# A helical minibinder against a betaproteobacterial Trp-rich protein

This site on the TIGR02450 family Trp-rich protein from Betaproteobacteria mixes aromatic and aliphatic side chains with charged ones, spread over strands and loops. A binder has to cover the nonpolar groups without stripping water from a charge and leaving it unpaired.

Target sequence: MPVRLNPRKLLLSKWTAVQPQHKEKHFLVTRVLLPDDPSQPITEVELEAVYTRRSRIIAWQALTDSSCWRQGWL

Starting binder, 82 residues: SKADEDLVDAVMTKVAPKADSLSKKDLAKLFRATALSEMKKNGMKKLSREVVKHLKGFAKILGLDFKALGLPVAPGDEDADD

All structures here are computed, and every effect on binding is a prediction drawn from them, not a measurement. Each mutant is made from the reference, the best design so far, and compared with it. A change carries forward only if its mutant becomes the reference.

## Helix 1 and the target's loops

M12S, in binder helix 1, ranks worse than the starting design. Met12 rests against target Val50 and Tyr51, and with serine the model finds no reliable binding pose. A short, polar side chain probably leaves this nonpolar patch uncovered.

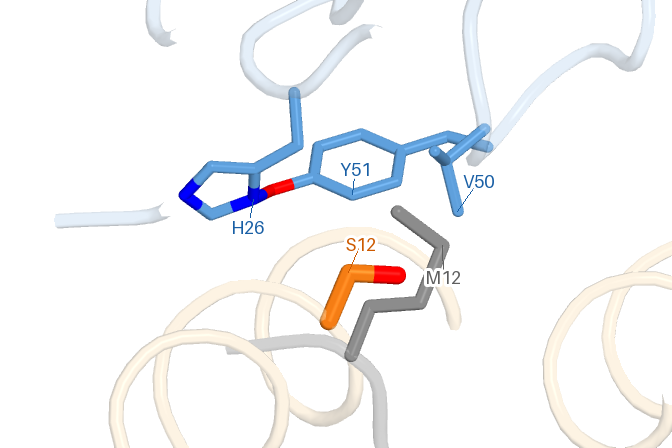
M12S beside target His26, Val50 and Tyr51, with the old side chain in gray, the new one in orange and target residues in blue. Throughout, dashed lines are the polar contacts of just the one model drawn; the description keeps to bonds found in a majority of the models.

D9F ranks far lower. Binder Asp9, also in helix 1, only grazes target Tyr51, and the mutant cannot be placed with confidence. The ring may be too bulky here, or the binder may miss a negative charge near the target's lysines.

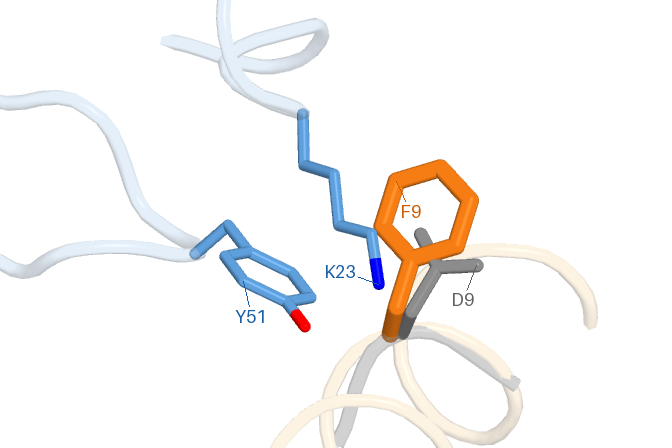
D9F laid onto the reference pose, with target Lys23 and Tyr51.

With E5L, predicted affinity is lower. Glu5, near the start of binder helix 1, lightly touches target Lys23 and Tyr51, while the leucine mutant has no dependable pose. Even a loosely placed carboxylate may attract the lysine, which leucine cannot do.

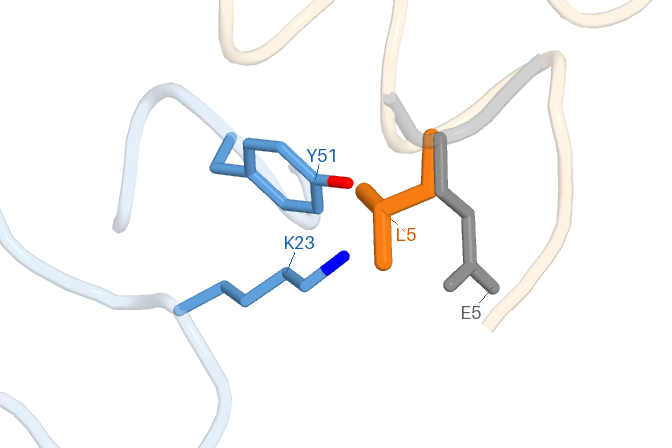
E5L overlaid on the reference pose, near target Lys23 and Tyr51.

E5Y ranks worse as well. Glutamate's faint contacts again give way to an uncertain pose. Tyrosine can form hydrogen bonds but is neutral, so lost charge is a plausible cause for both mutants.

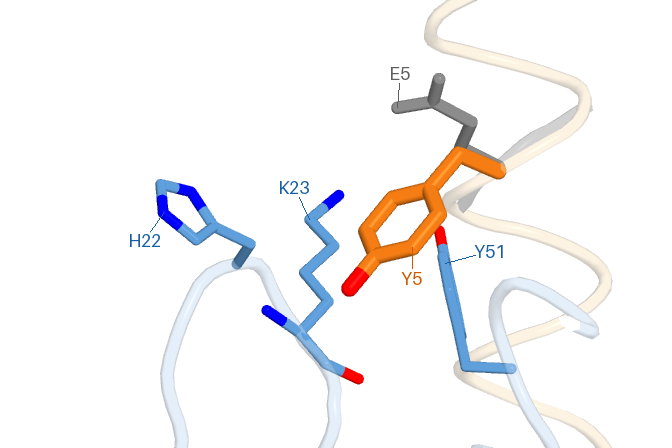
E5Y laid onto the reference pose, with target His22, Lys23 and Tyr51.

Predicted affinity is far lower for D20S. Binder Asp20, at the other end of helix 1, makes only marginal contact with target Lys14, and the mutant does not dock convincingly. So light a contact hardly explains the size of the drop, though attraction between charges extends beyond touching distance.

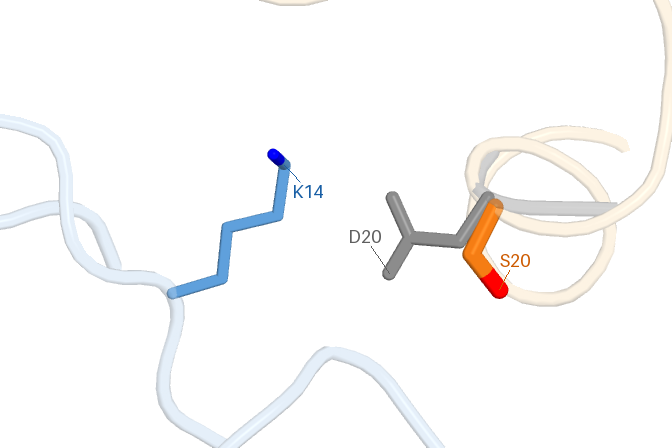
D20S superposed on the reference pose, beside target Lys14.

## The binder's helices and the nonpolar patch

L30F, in binder helix 2, ranks far worse. Leu30 has no consistent contact with the target, yet the mutant lacks a reliable pose. Interface contacts offer no explanation; perhaps the ring disturbs how the binder's own helices fit together.

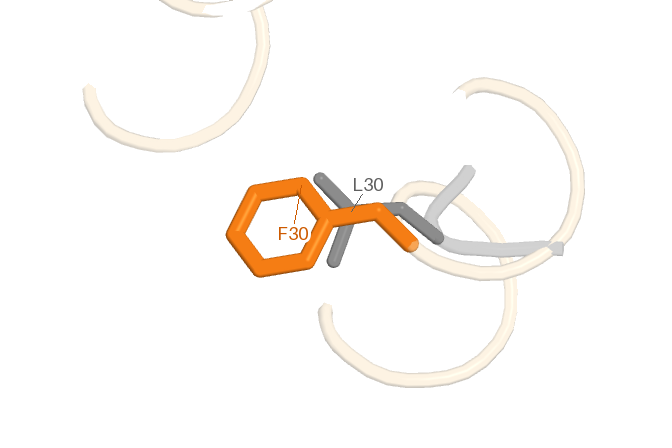
L30F, with no target residue close enough to be drawn.

M12F ranks much lower than the reference. Methionine's fit against target Val50 and Tyr51 is replaced by no clear binding mode. Phenylalanine is nonpolar too, so its broad, rigid shape is the likely problem.

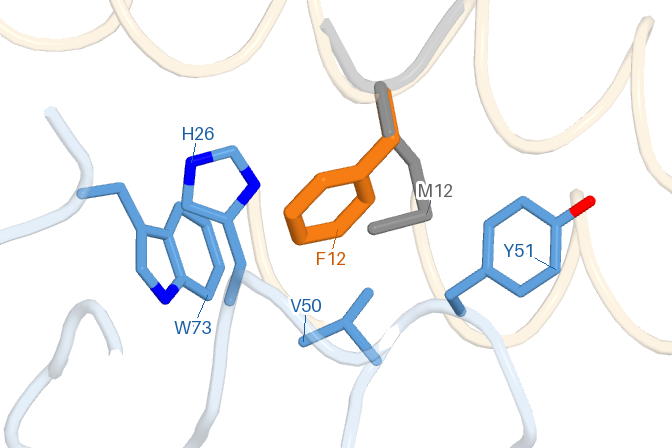
M12F laid onto the reference pose, among target His26, Val50, Tyr51 and Trp73.

For L62R, in binder helix 3, predicted affinity is far lower. Leu62 just brushes target Trp73, and the arginine mutant's placement is uncertain. A long, charged side chain may disrupt local packing or be repelled by nearby target Lys14.

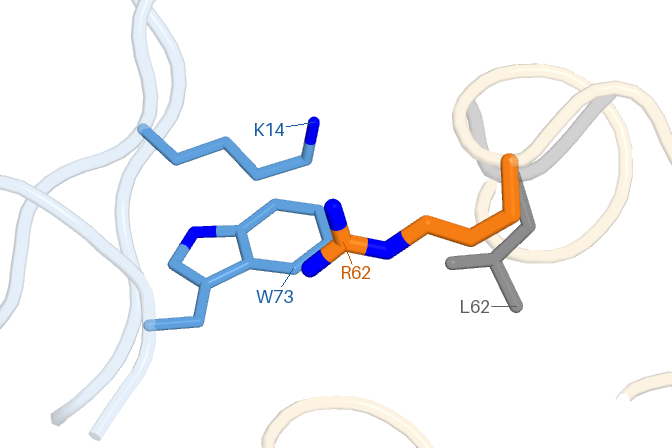
L62R overlaid on the reference pose, with target Lys14 and Trp73.

F58W ranks far worse. Phe58, in binder helix 3, lies against target Val50, whereas tryptophan yields no trustworthy complex. The space that holds a phenyl ring seems too small for an indole.

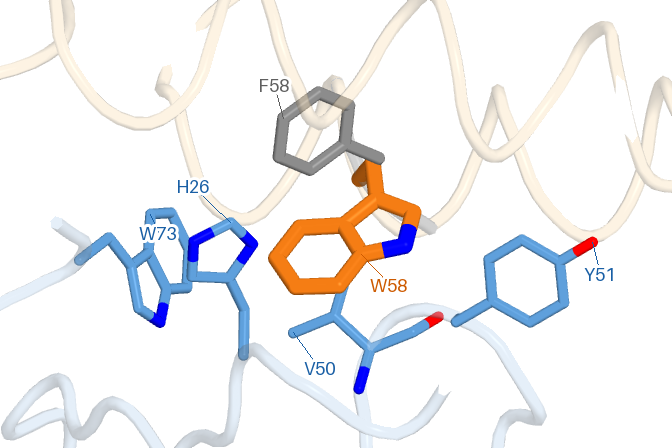
F58W laid onto the reference pose, with target His26, Val50, Tyr51 and Trp73.

F58Y ranks lower. It adds only a hydroxyl to the ring that meets target Val50, yet the pose becomes uncertain. Crowding, or burial of a polar group without a partner, could account for this.

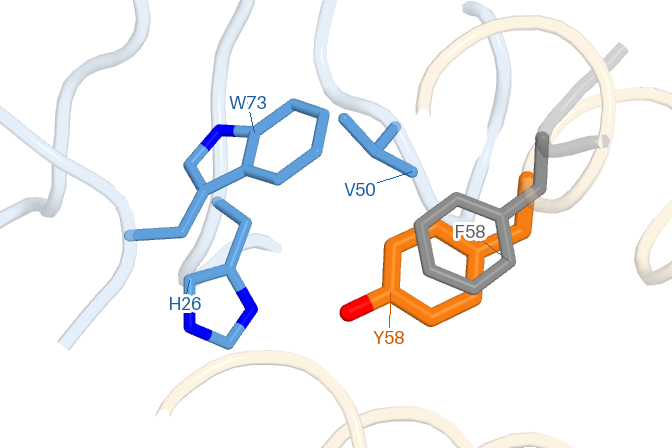
F58Y near target His26, Val50 and Trp73.

## Around target Lys23 and Val50

D9E ranks better and becomes the reference. Where binder Asp9 only skims target Tyr51, Glu9 forms a salt bridge with target Lys23. The extra methylene apparently brings the same charge within reach of the lysine. Together with D9F, this suggests that the position needs both charge and length.

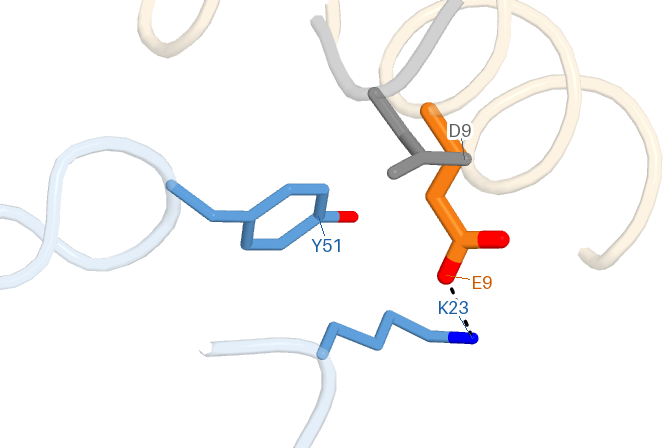
D9E with target Lys23 and Tyr51.

I61A ranks far below this new reference. Ile61, in binder helix 3, nestles against target Val50, Arg53 and Trp73, while alanine keeps only a faint touch on Val50 and Trp73. Binder Ala19 gains contact with target Lys14, but that does not appear to make up for the lost packing.

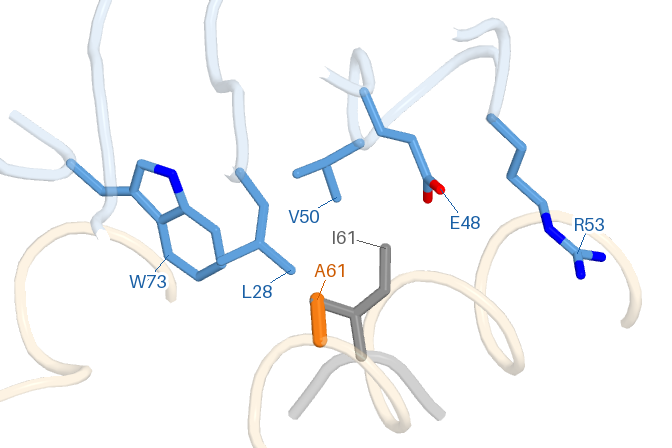
I61A among target Leu28, Glu48, Val50, Arg53 and Trp73.

E5Y, now made alongside Glu9, ranks far worse. In this reference, binder Glu5 lies along target Lys23 and forms a salt bridge with it, and tyrosine leaves no credible pose. Having a salt bridge to lose may explain why the same change costs more than it does in the starting design.

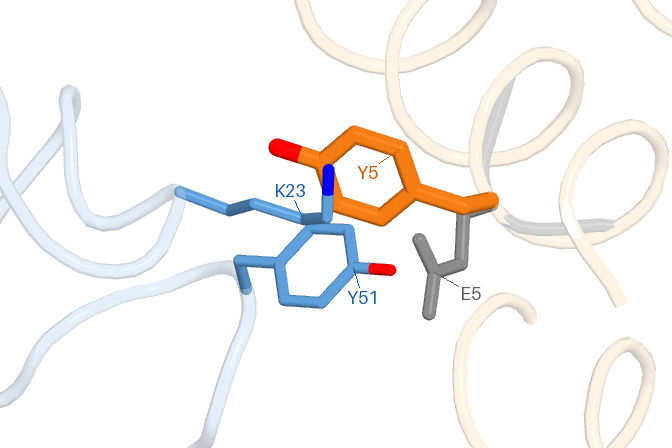
E5Y superposed on the reference pose, beside target Lys23 and Tyr51.

With I61Q, predicted affinity is much lower. Isoleucine's contacts with target Val50, Arg53 and Trp73 give way to an unreliable model of the complex. Glutamine has comparable bulk but a polar tip, so the position seems to need nonpolar character as well as size.

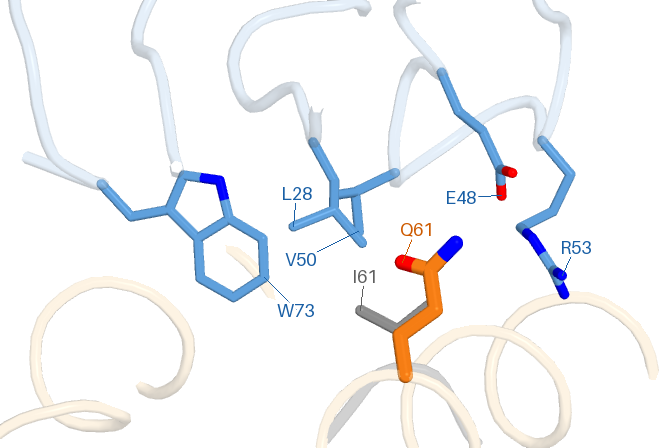
I61Q laid onto the reference pose, with target Leu28, Glu48, Val50, Arg53 and Trp73.

M12I ranks higher and joins D9E in the reference. Binder Ile12 meets target Val50 and Tyr51 just as methionine does, so the contacts alone do not explain the gain. Isoleucine has less flexibility to lose on binding, and it avoids both serine's polarity and phenylalanine's bulk, which may suit this patch.

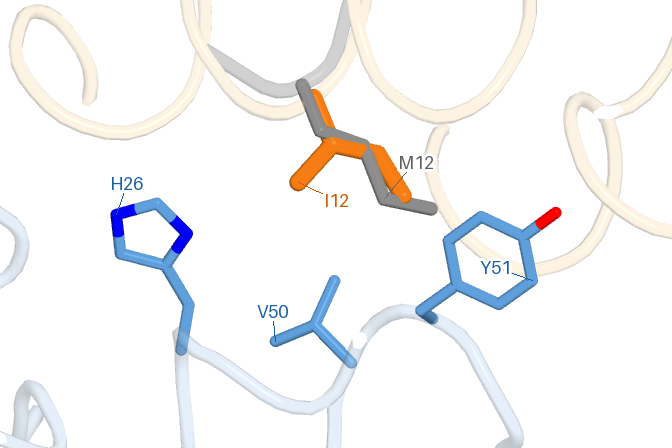
M12I beside target His26, Val50 and Tyr51.

## The rim of the interface

L62G ranks far lower. Binder Leu62 has only a glancing contact with target Trp73, and glycine has none that persists. Since arginine also fares poorly here, leucine may mainly support the binder's fold, which glycine could loosen by leaving a cavity and making the helix more flexible.

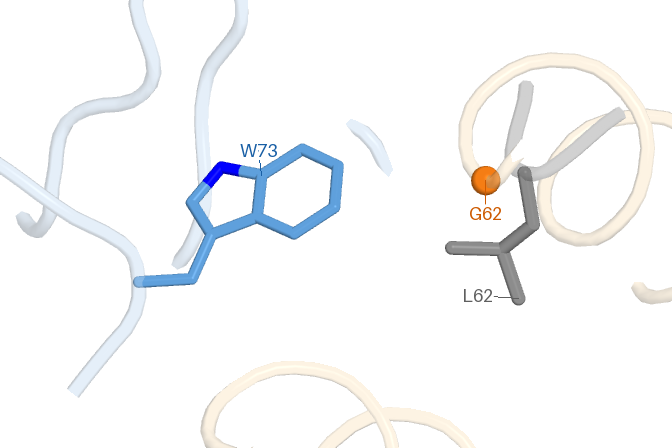
L62G near target Trp73.

Predicted affinity is far lower with E5F. Binder Glu5 lies against target Lys23; phenylalanine keeps that contact and adds target Tyr51, but the salt bridge between binder Glu9 and Lys23 disappears. The added packing seems a poor trade for the lost charge and the neighbour's ion pair.

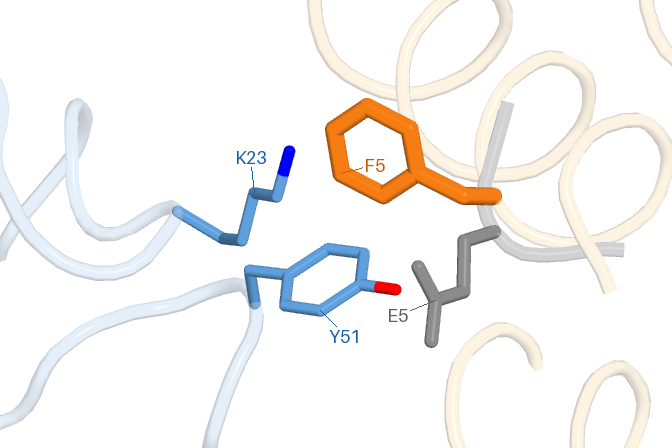
E5F with target Lys23 and Tyr51.

T13D, in binder helix 1, ranks better and is carried forward. Thr13 grazes target His26, and Asp13 lightly touches both His26 and Lys25 of the target. No salt bridge appears, so the gain may come from longer-range attraction to the lysine.

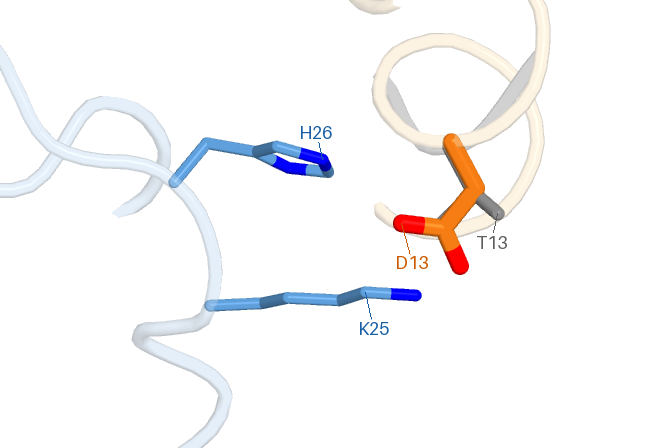
T13D beside target Lys25 and His26.

## The whole interface

The best design overall carries D9E, M12I and T13D. It ranks far better than the start, and its interface is modelled with confidence.

Final sequence: SKADEDLVEAVIDKVAPKADSLSKKDLAKLFRATALSEMKKNGMKKLSREVVKHLKGFAKILGLDFKALGLPVAPGDEDADD

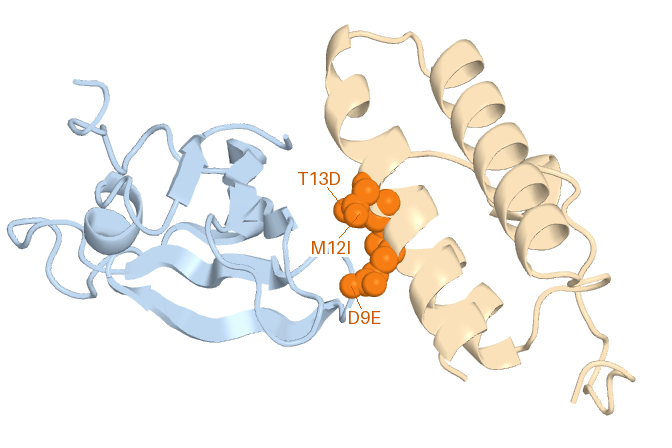
The whole final complex, with the target in pale blue, the binder in pale orange and the side chains that differ from the start as orange spheres.

The predictions favor a closely fitted nonpolar centre. Binder Ile12, Phe58 and Ile61 converge on target Val50, with Ile12 also meeting target His26 and Tyr51, and Ile61 reaching target Arg53 and Trp73. Of the side chains tried, isoleucine suits positions 12 and 61, and phenylalanine suits 58. Several untested binder positions add to the modelled interface: Val8 and His54 meet target Tyr51, Ala16 and Ala19 meet target Trp73, Pro17 meets target Leu74, and the Gly57 backbone forms a hydrogen bond with target Arg53.

Around that centre, the predictions favor acids along helix 1 facing the target's lysines. Binder Glu5 and Glu9 form salt bridges with target Lys23, binder Asp20 pairs with target Lys14, and binder Asp13 sits near target Lys25. The rankings argue against neutral replacements at positions 5, 9 and 20, and against smaller, more polar or bulkier side chains in the centre. They also favor keeping leucine at binder positions 30 and 62, despite little or no contact with the target.